Mutational analysis of a minibinder against a bacterial N-acetyltransferase

The target was a bacterial N-acetyltransferase, with the sequence: MSEPFIYSITEALRDGTRILIRAIRPEDKPLLLKHFHSLSERSIYYRFFGHKRSLEQADLRGLTELDFVNHVGLAATIETEGTERFIGVGRYLRGVDEAAAEVAFAVLDEFQGRGIGTILLHHLAQIARRQGINKFAAYVMGDNHQMLEVFANSGFRTHDRYDAGTVRVTLDLADSPKDSRQ

The starting binder had the sequence: MRRERIRREAREFIRWAVEKGLFLIFFIIFRYAAKSEDYSEEERERFRDVLREFRRFKRRVER

Computed backbone of the complex, before any changes:
Amino acid sequence: MSEPFIYSITEALRDGTRILIRAIRPEDKPLLLKHFHSLSERSIYYRFFGHKRSLEQADLRGLTELDFVNHVGLAATIETEGTERFIGVGRYLRGVDEAAAEVAFAVLDEFQGRGIGTILLHHLAQIARRQGINKFAAYVMGDNHQMLEVFANSGFRTHDRYDAGTVRVTLDLADSPKDSRQ
Amino acid sequence: MRRERIRREAREFIRWAVEKGLFLIFFIIFRYAAKSEDYSEEERERFRDVLREFRRFKRRVER
Repeated sequence: MSEPFIYSITEALRDGTRILIRAIRPEDKPLLLKHFHSLSERSIYYRFFGHKRSLEQADLRGLTELDFVNHVGLAATIETEGTERFIGVGRYLRGVDEAAAEVAFAVLDEFQGRGIGTILLHHLAQIARRQGINKFAAYVMGDNHQMLEVFANSGFRTHDRYDAGTVRVTLDLADSPKDSRQ
Repeated sequence: MRRERIRREAREFIRWAVEKGLFLIFFIIFRYAAKSEDYSEEERERFRDVLREFRRFKRRVER
């Protein structure tokens, strides 16, 4: 019934650091949990879940057991002494308009500004285009200049819509702007 | 302690989630949680209230 989605590409950062961009798998729950804890301040989250202190198995199932049709997720990973670590995650969720998807990224602070968000965006866009998706949308704080630069410099045509300090960025995926000689 | 407080807290949470790049992740989490038998019906109702605020946020920014 469900075939595992296989996606695994080695990329190099400008400093020569090699990273792996790969599909998130069900067995990645511990790695994703560790990545999540490195990103978020936990206190505000608990208001809605009572005395819960971490993501539960049901939450992790939703974030790792992906159909790769409506919900696609890629991890950027590094390996140190045989131990893999998530340093970034990119996802999209297909919308009611099946030609559009909402996209988001979470890159560890110490790895920001090194092109990982751009790498994840381009891989997600490749997958999305093969599935008939021609538009990404993202919701970003207007003062998140680094993420806004990722979208602005992606090579995709963008359209921004501002509301109360939040920007909705729409990316047109129909063309292949990645071809630098085009 | 009621619906109004939950909605105000959800709006604060959503702003924080956007700031941290976690908006979509938490939208997914709450979608799963609202349908999960792991949570009580009272908890699931709270999650549905939060999801309504996520959808309002998206509608507001979209148009």

All structures and binding outcomes were computed predictions, with no experimental support.

After Glu9 to Gln and Leu24 to Ile, the binder showed a predicted loss in affinity relative to the starting design. In the first helix, Gln9 kept the target's Phe48 but lost Arg47. In the second, Ile24 still met the target's strand residues Leu93, Glu102, Val103 and Ala104, but no longer reached Arg91. This mutant could not separate the two mutations, and both were dropped.

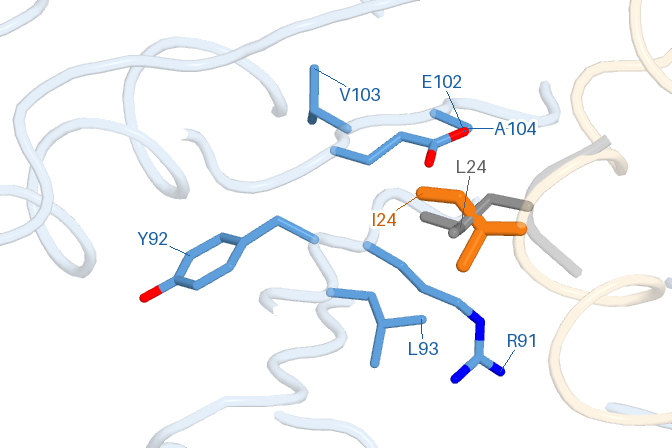
Binder Leu24 (gray) to Ile (orange), with target residues in blue, including Arg91, Leu93 and Glu102. The close-ups each come from a single predicted structure, whose polar contacts are dashed; the text follows the consensus of the predictions, so the two can differ.

As for Glu9 to Arg, the binder was predicted to bind about as well as before, and the mutation was not kept. Like glutamine, arginine retained the target's Phe48 and lost Arg47. That contact therefore looked dispensable, which pointed to Ile24 as the likelier cause of the previous loss.

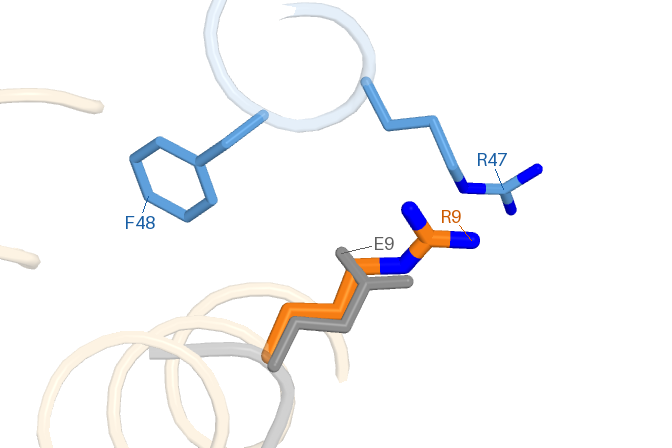
Glu9 to Arg, with target Arg47 and Phe48.

The mutant combining Asp38 to Glu and Val61 to Met bound more strongly in the model and became the working design. In the binder's loop, Glu38 preserved the salt bridge to the target's Arg61. In the third helix, Met61 kept valine's contacts with the target's Tyr139, Thr166 and Arg168 and added Asp163 and Val167. The longer, flexible side chain may have covered this surface better, although neither mutation was tested alone.

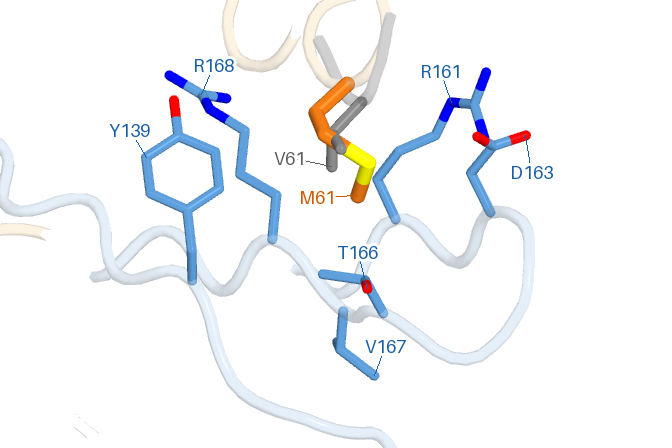
Val61 to Met, with target Tyr139, Asp163, Thr166, Val167 and Arg168.

Lys58 to Arg, in the third helix, seemed to leave predicted affinity intact. Both positively charged residues formed a salt bridge with the target's Glu102 and lay against Tyr139, apparently doing the same job. The working design kept lysine.

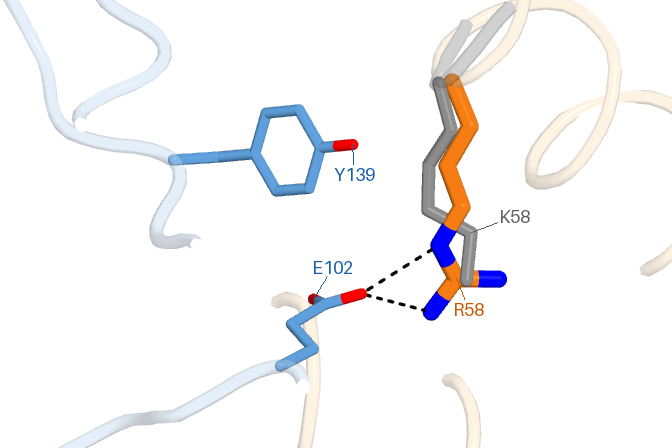
Lys58 to Arg, with target Glu102 and Tyr139.

When the binder carried Tyr39 to His, its computed affinity fell. This loop tyrosine had rested against the target's Phe49, whereas histidine instead formed a hydrogen bond with Glu56. The binder's Glu38 also came near Glu56, bringing two negative charges together. Lost aromatic contact and added repulsion may have outweighed the new bond, and Tyr39 stayed.

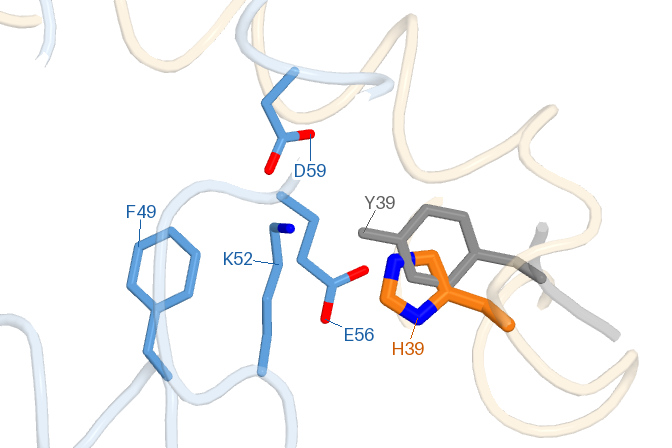
Tyr39 to His, with target Phe49, Lys52, Glu56 and Asp59.

According to the model, Ile25 to Arg likely diminished binding by a large margin. Isoleucine, in the second helix, had touched the target's Leu63, but the mutant could not be placed reliably, so its contacts were unknown. A long, positive side chain may have been crowded here or repelled by the target's nearby Arg91. The mutation was discarded.

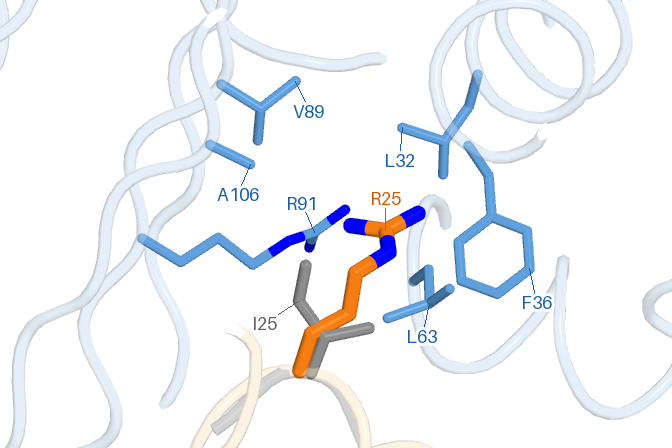
Ile25 to Arg, overlaid on the earlier design's pose, with target Phe36, Leu63 and Arg91.

After Val18 to Ala and Phe27 to Leu, predicted affinity dropped far below that of the working design. In the first helix, Ala18 kept the target's Met141 but lost Val140. In the second, Leu27 gave up phenylalanine's contact with the target's Leu93 and only grazed Glu102. Both mutations removed hydrophobic bulk, so either or both could have been responsible. Neither was kept.

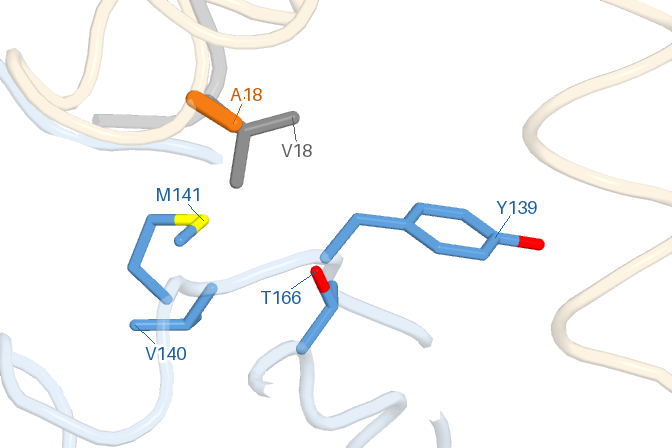
Val18 to Ala, with target Tyr139, Val140 and Met141.

With Ile25 to Asp, the binder ended up binding better in the model. Aspartate retained the target's Leu63, added Phe36 and formed a salt bridge with Arg91. A short, negative side chain appeared to complement the charge within this otherwise greasy site, consistent with the poor result for arginine. Nearby, the binder's Leu24 and Phe26 gained contacts with the target's Tyr92 and Leu55, respectively. This mutant became the working design.

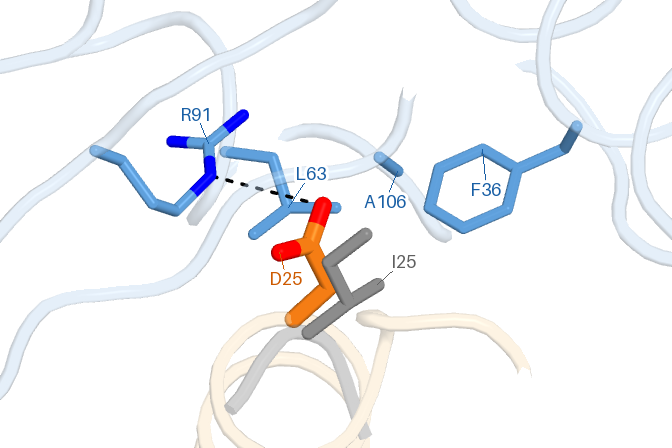
Ile25 to Asp, with target Phe36, Leu63 and Arg91.

The mutant with Tyr32 to Asn and Val50 to Tyr was predicted to bind about as strongly as the working design. The binder's Tyr32, in the second helix, had lain against the target's Gly62, and Val50, in the third, against Phe48. Both replacements only brushed those partners, suggesting that neither contact contributed much. The pair was not carried forward.

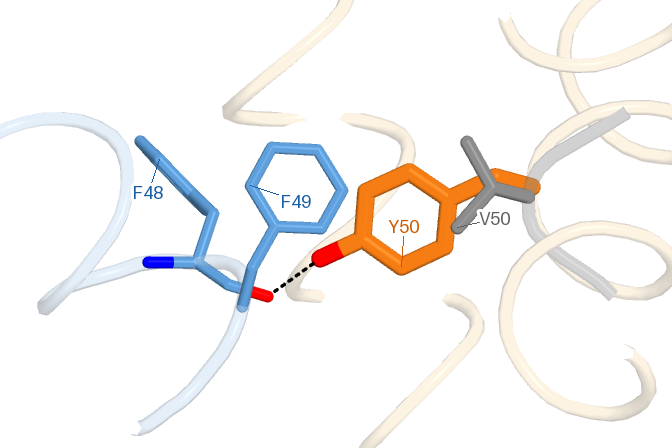
Val50 to Tyr, with target Phe48 and Phe49.

Lys58 to Arg, now alongside Asp25, appeared to leave computed affinity unchanged. The salt bridge to the target's Glu102 and the contact with Tyr139 again survived, so positive charge seemed more relevant than the group carrying it. Lysine was retained.

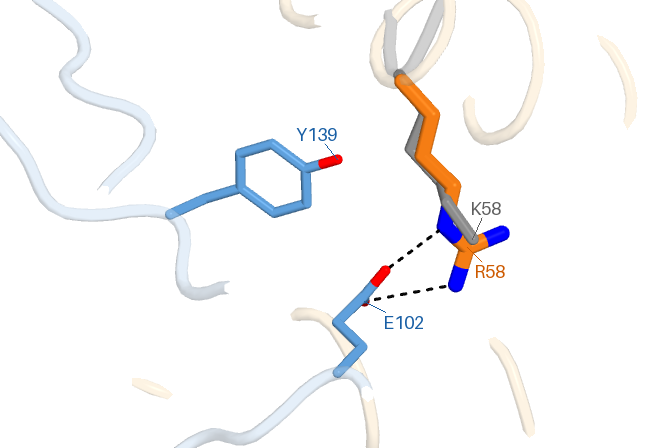
Lys58 to Arg in the Asp25 design, with target Glu102 and Tyr139.

When the binder carried Lys20 to Met, its predicted affinity held steady. This first-helix lysine had only skimmed the target's Leu39, Phe105 and Ala106, while methionine settled against Leu39 and Ser40. The closer contact brought no evident benefit, and the mutation was not kept.

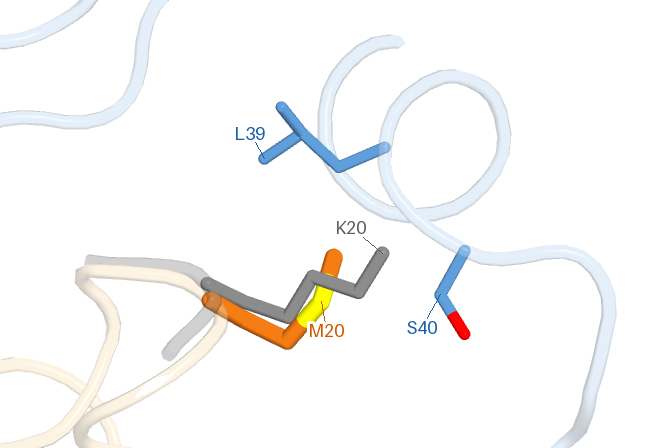
Lys20 to Met, with target Leu39 and Ser40.

From the model, Lys20 to Met together with Glu62 to Arg likely had little effect on binding. Met20 now touched only the target's Ser40. Near the binder's C-terminus, Arg62 lay against the target's Arg168 as glutamate had, despite the like charges. Since Met20 alone had been neutral, the charge reversal seemed tolerated, perhaps because the helix end could adjust. The working design was unchanged.

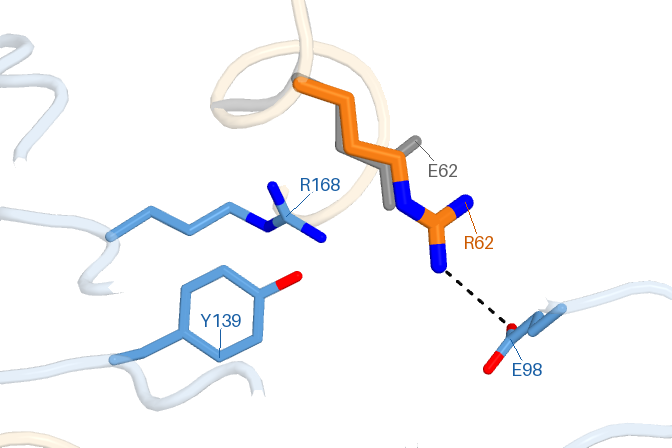
Glu62 to Arg, with target Glu98, Tyr139 and Arg168.

After Leu24 to Tyr and Arg60 to Gln, the binder showed a loss in predicted affinity. Tyr24 gained the target's Tyr139 and a hydrogen bond to Glu102, but lost Arg91, Tyr92 and Val103. The binder's Phe23 and Phe27 also lost contacts, as though the larger ring had displaced them. In the third helix, Gln60 gave up arginine's salt bridge to the target's Asp163. Either change could have caused the loss, and both were dropped.

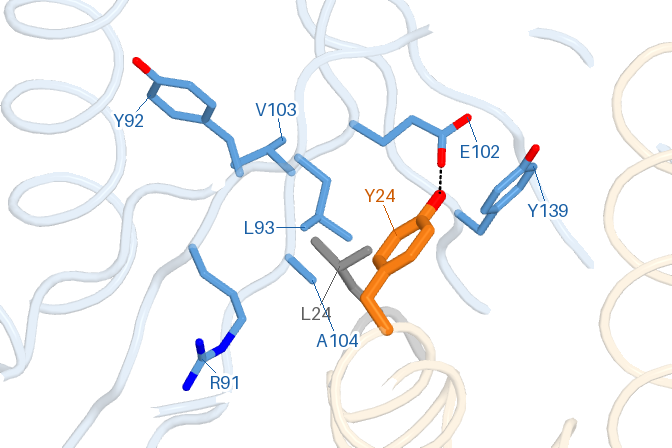
Leu24 to Tyr, with target Arg91, Tyr92, Glu102, Val103 and Tyr139.

As for Ile6 to Met and Glu43 to Leu, modelled binding remained about the same. In the first and third helices, respectively, Met6 and Leu43 turned glancing contacts with the target's Phe48 and Phe49 into closer ones. The binder's Arg46, however, lost its hydrogen bond to the Phe48 backbone, possibly offsetting any gain. Neither mutation was kept.

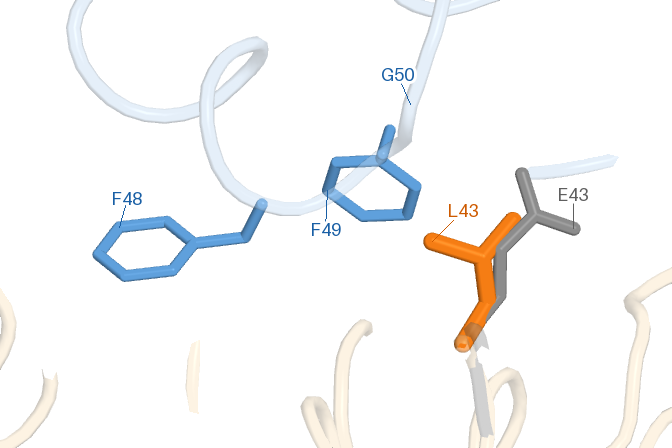
Glu43 to Leu, with target Phe48, Phe49 and Gly50.

The Met61 to Leu mutant was computed to bind about as strongly as the working design. Leucine exchanged the target's Val167 for Tyr162 while keeping Tyr139, Asp163, Thr166 and Arg168. Either hydrophobic side chain, each reaching further than the original valine, seemed to suit this surface. Methionine stayed.

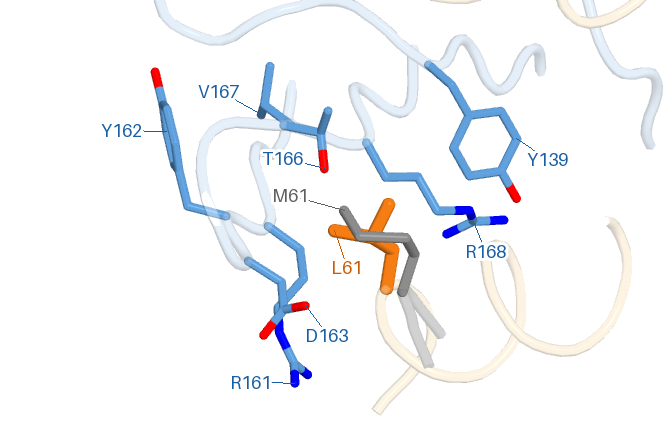
Met61 to Leu, with target Tyr139, Tyr162, Asp163, Val167 and Arg168.

Tyr32 to Thr seemed to preserve predicted affinity. Like asparagine before it, threonine made only faint contact with the target's Gly62, suggesting that the aromatic ring was not needed. The mutation was not adopted.

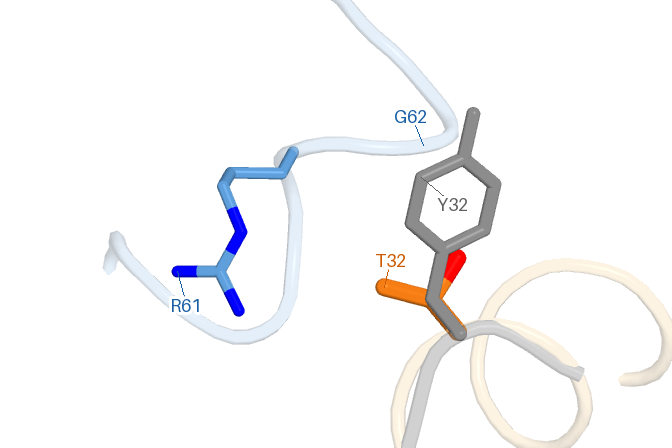
Tyr32 to Thr, with target Arg61 and Gly62.

The best design carried Ile25 to Asp, Asp38 to Glu and Val61 to Met. It was predicted to bind far better than the starting design, through a confidently modelled interface. Its sequence was: MRRERIRREAREFIRWAVEKGLFLDFFIIFRYAAKSEEYSEEERERFRDVLREFRRFKRRMER

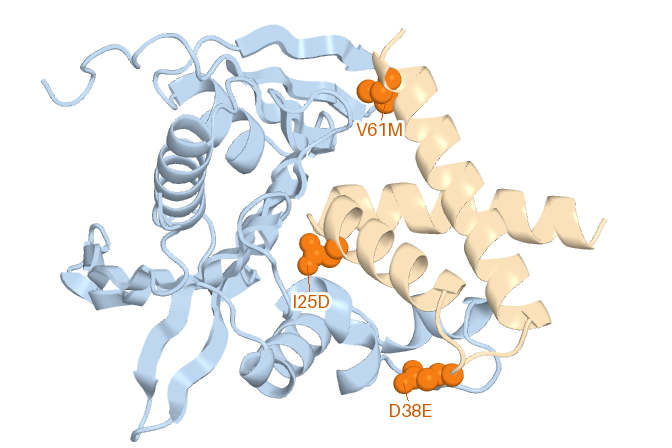
The final complex, with the target in pale blue, the binder in pale orange and the mutated side chains as orange spheres.

Overall, the predictions favored a largely hydrophobic second helix with a short acidic residue at binder position 25, paired with the target's Arg91. They also favored the binder's Leu24 against the target's strands, Phe27 against Leu93, Val18 against Val140 and Met141, and Arg60 opposite Asp163, although these were changed only in double mutants. Binder position 39 did better with tyrosine against the target's Phe49, and position 61 accepted methionine or leucine near Tyr139 and Arg168. Either lysine or arginine served at binder position 58, opposite the target's Glu102.

The modelled losses argued against arginine at binder position 25, histidine at 39, shrinking 18 and 27 together and, less certainly, replacing Leu24. Binder positions 6, 9, 20, 32, 43, 50 and 62 tolerated change without a predicted gain.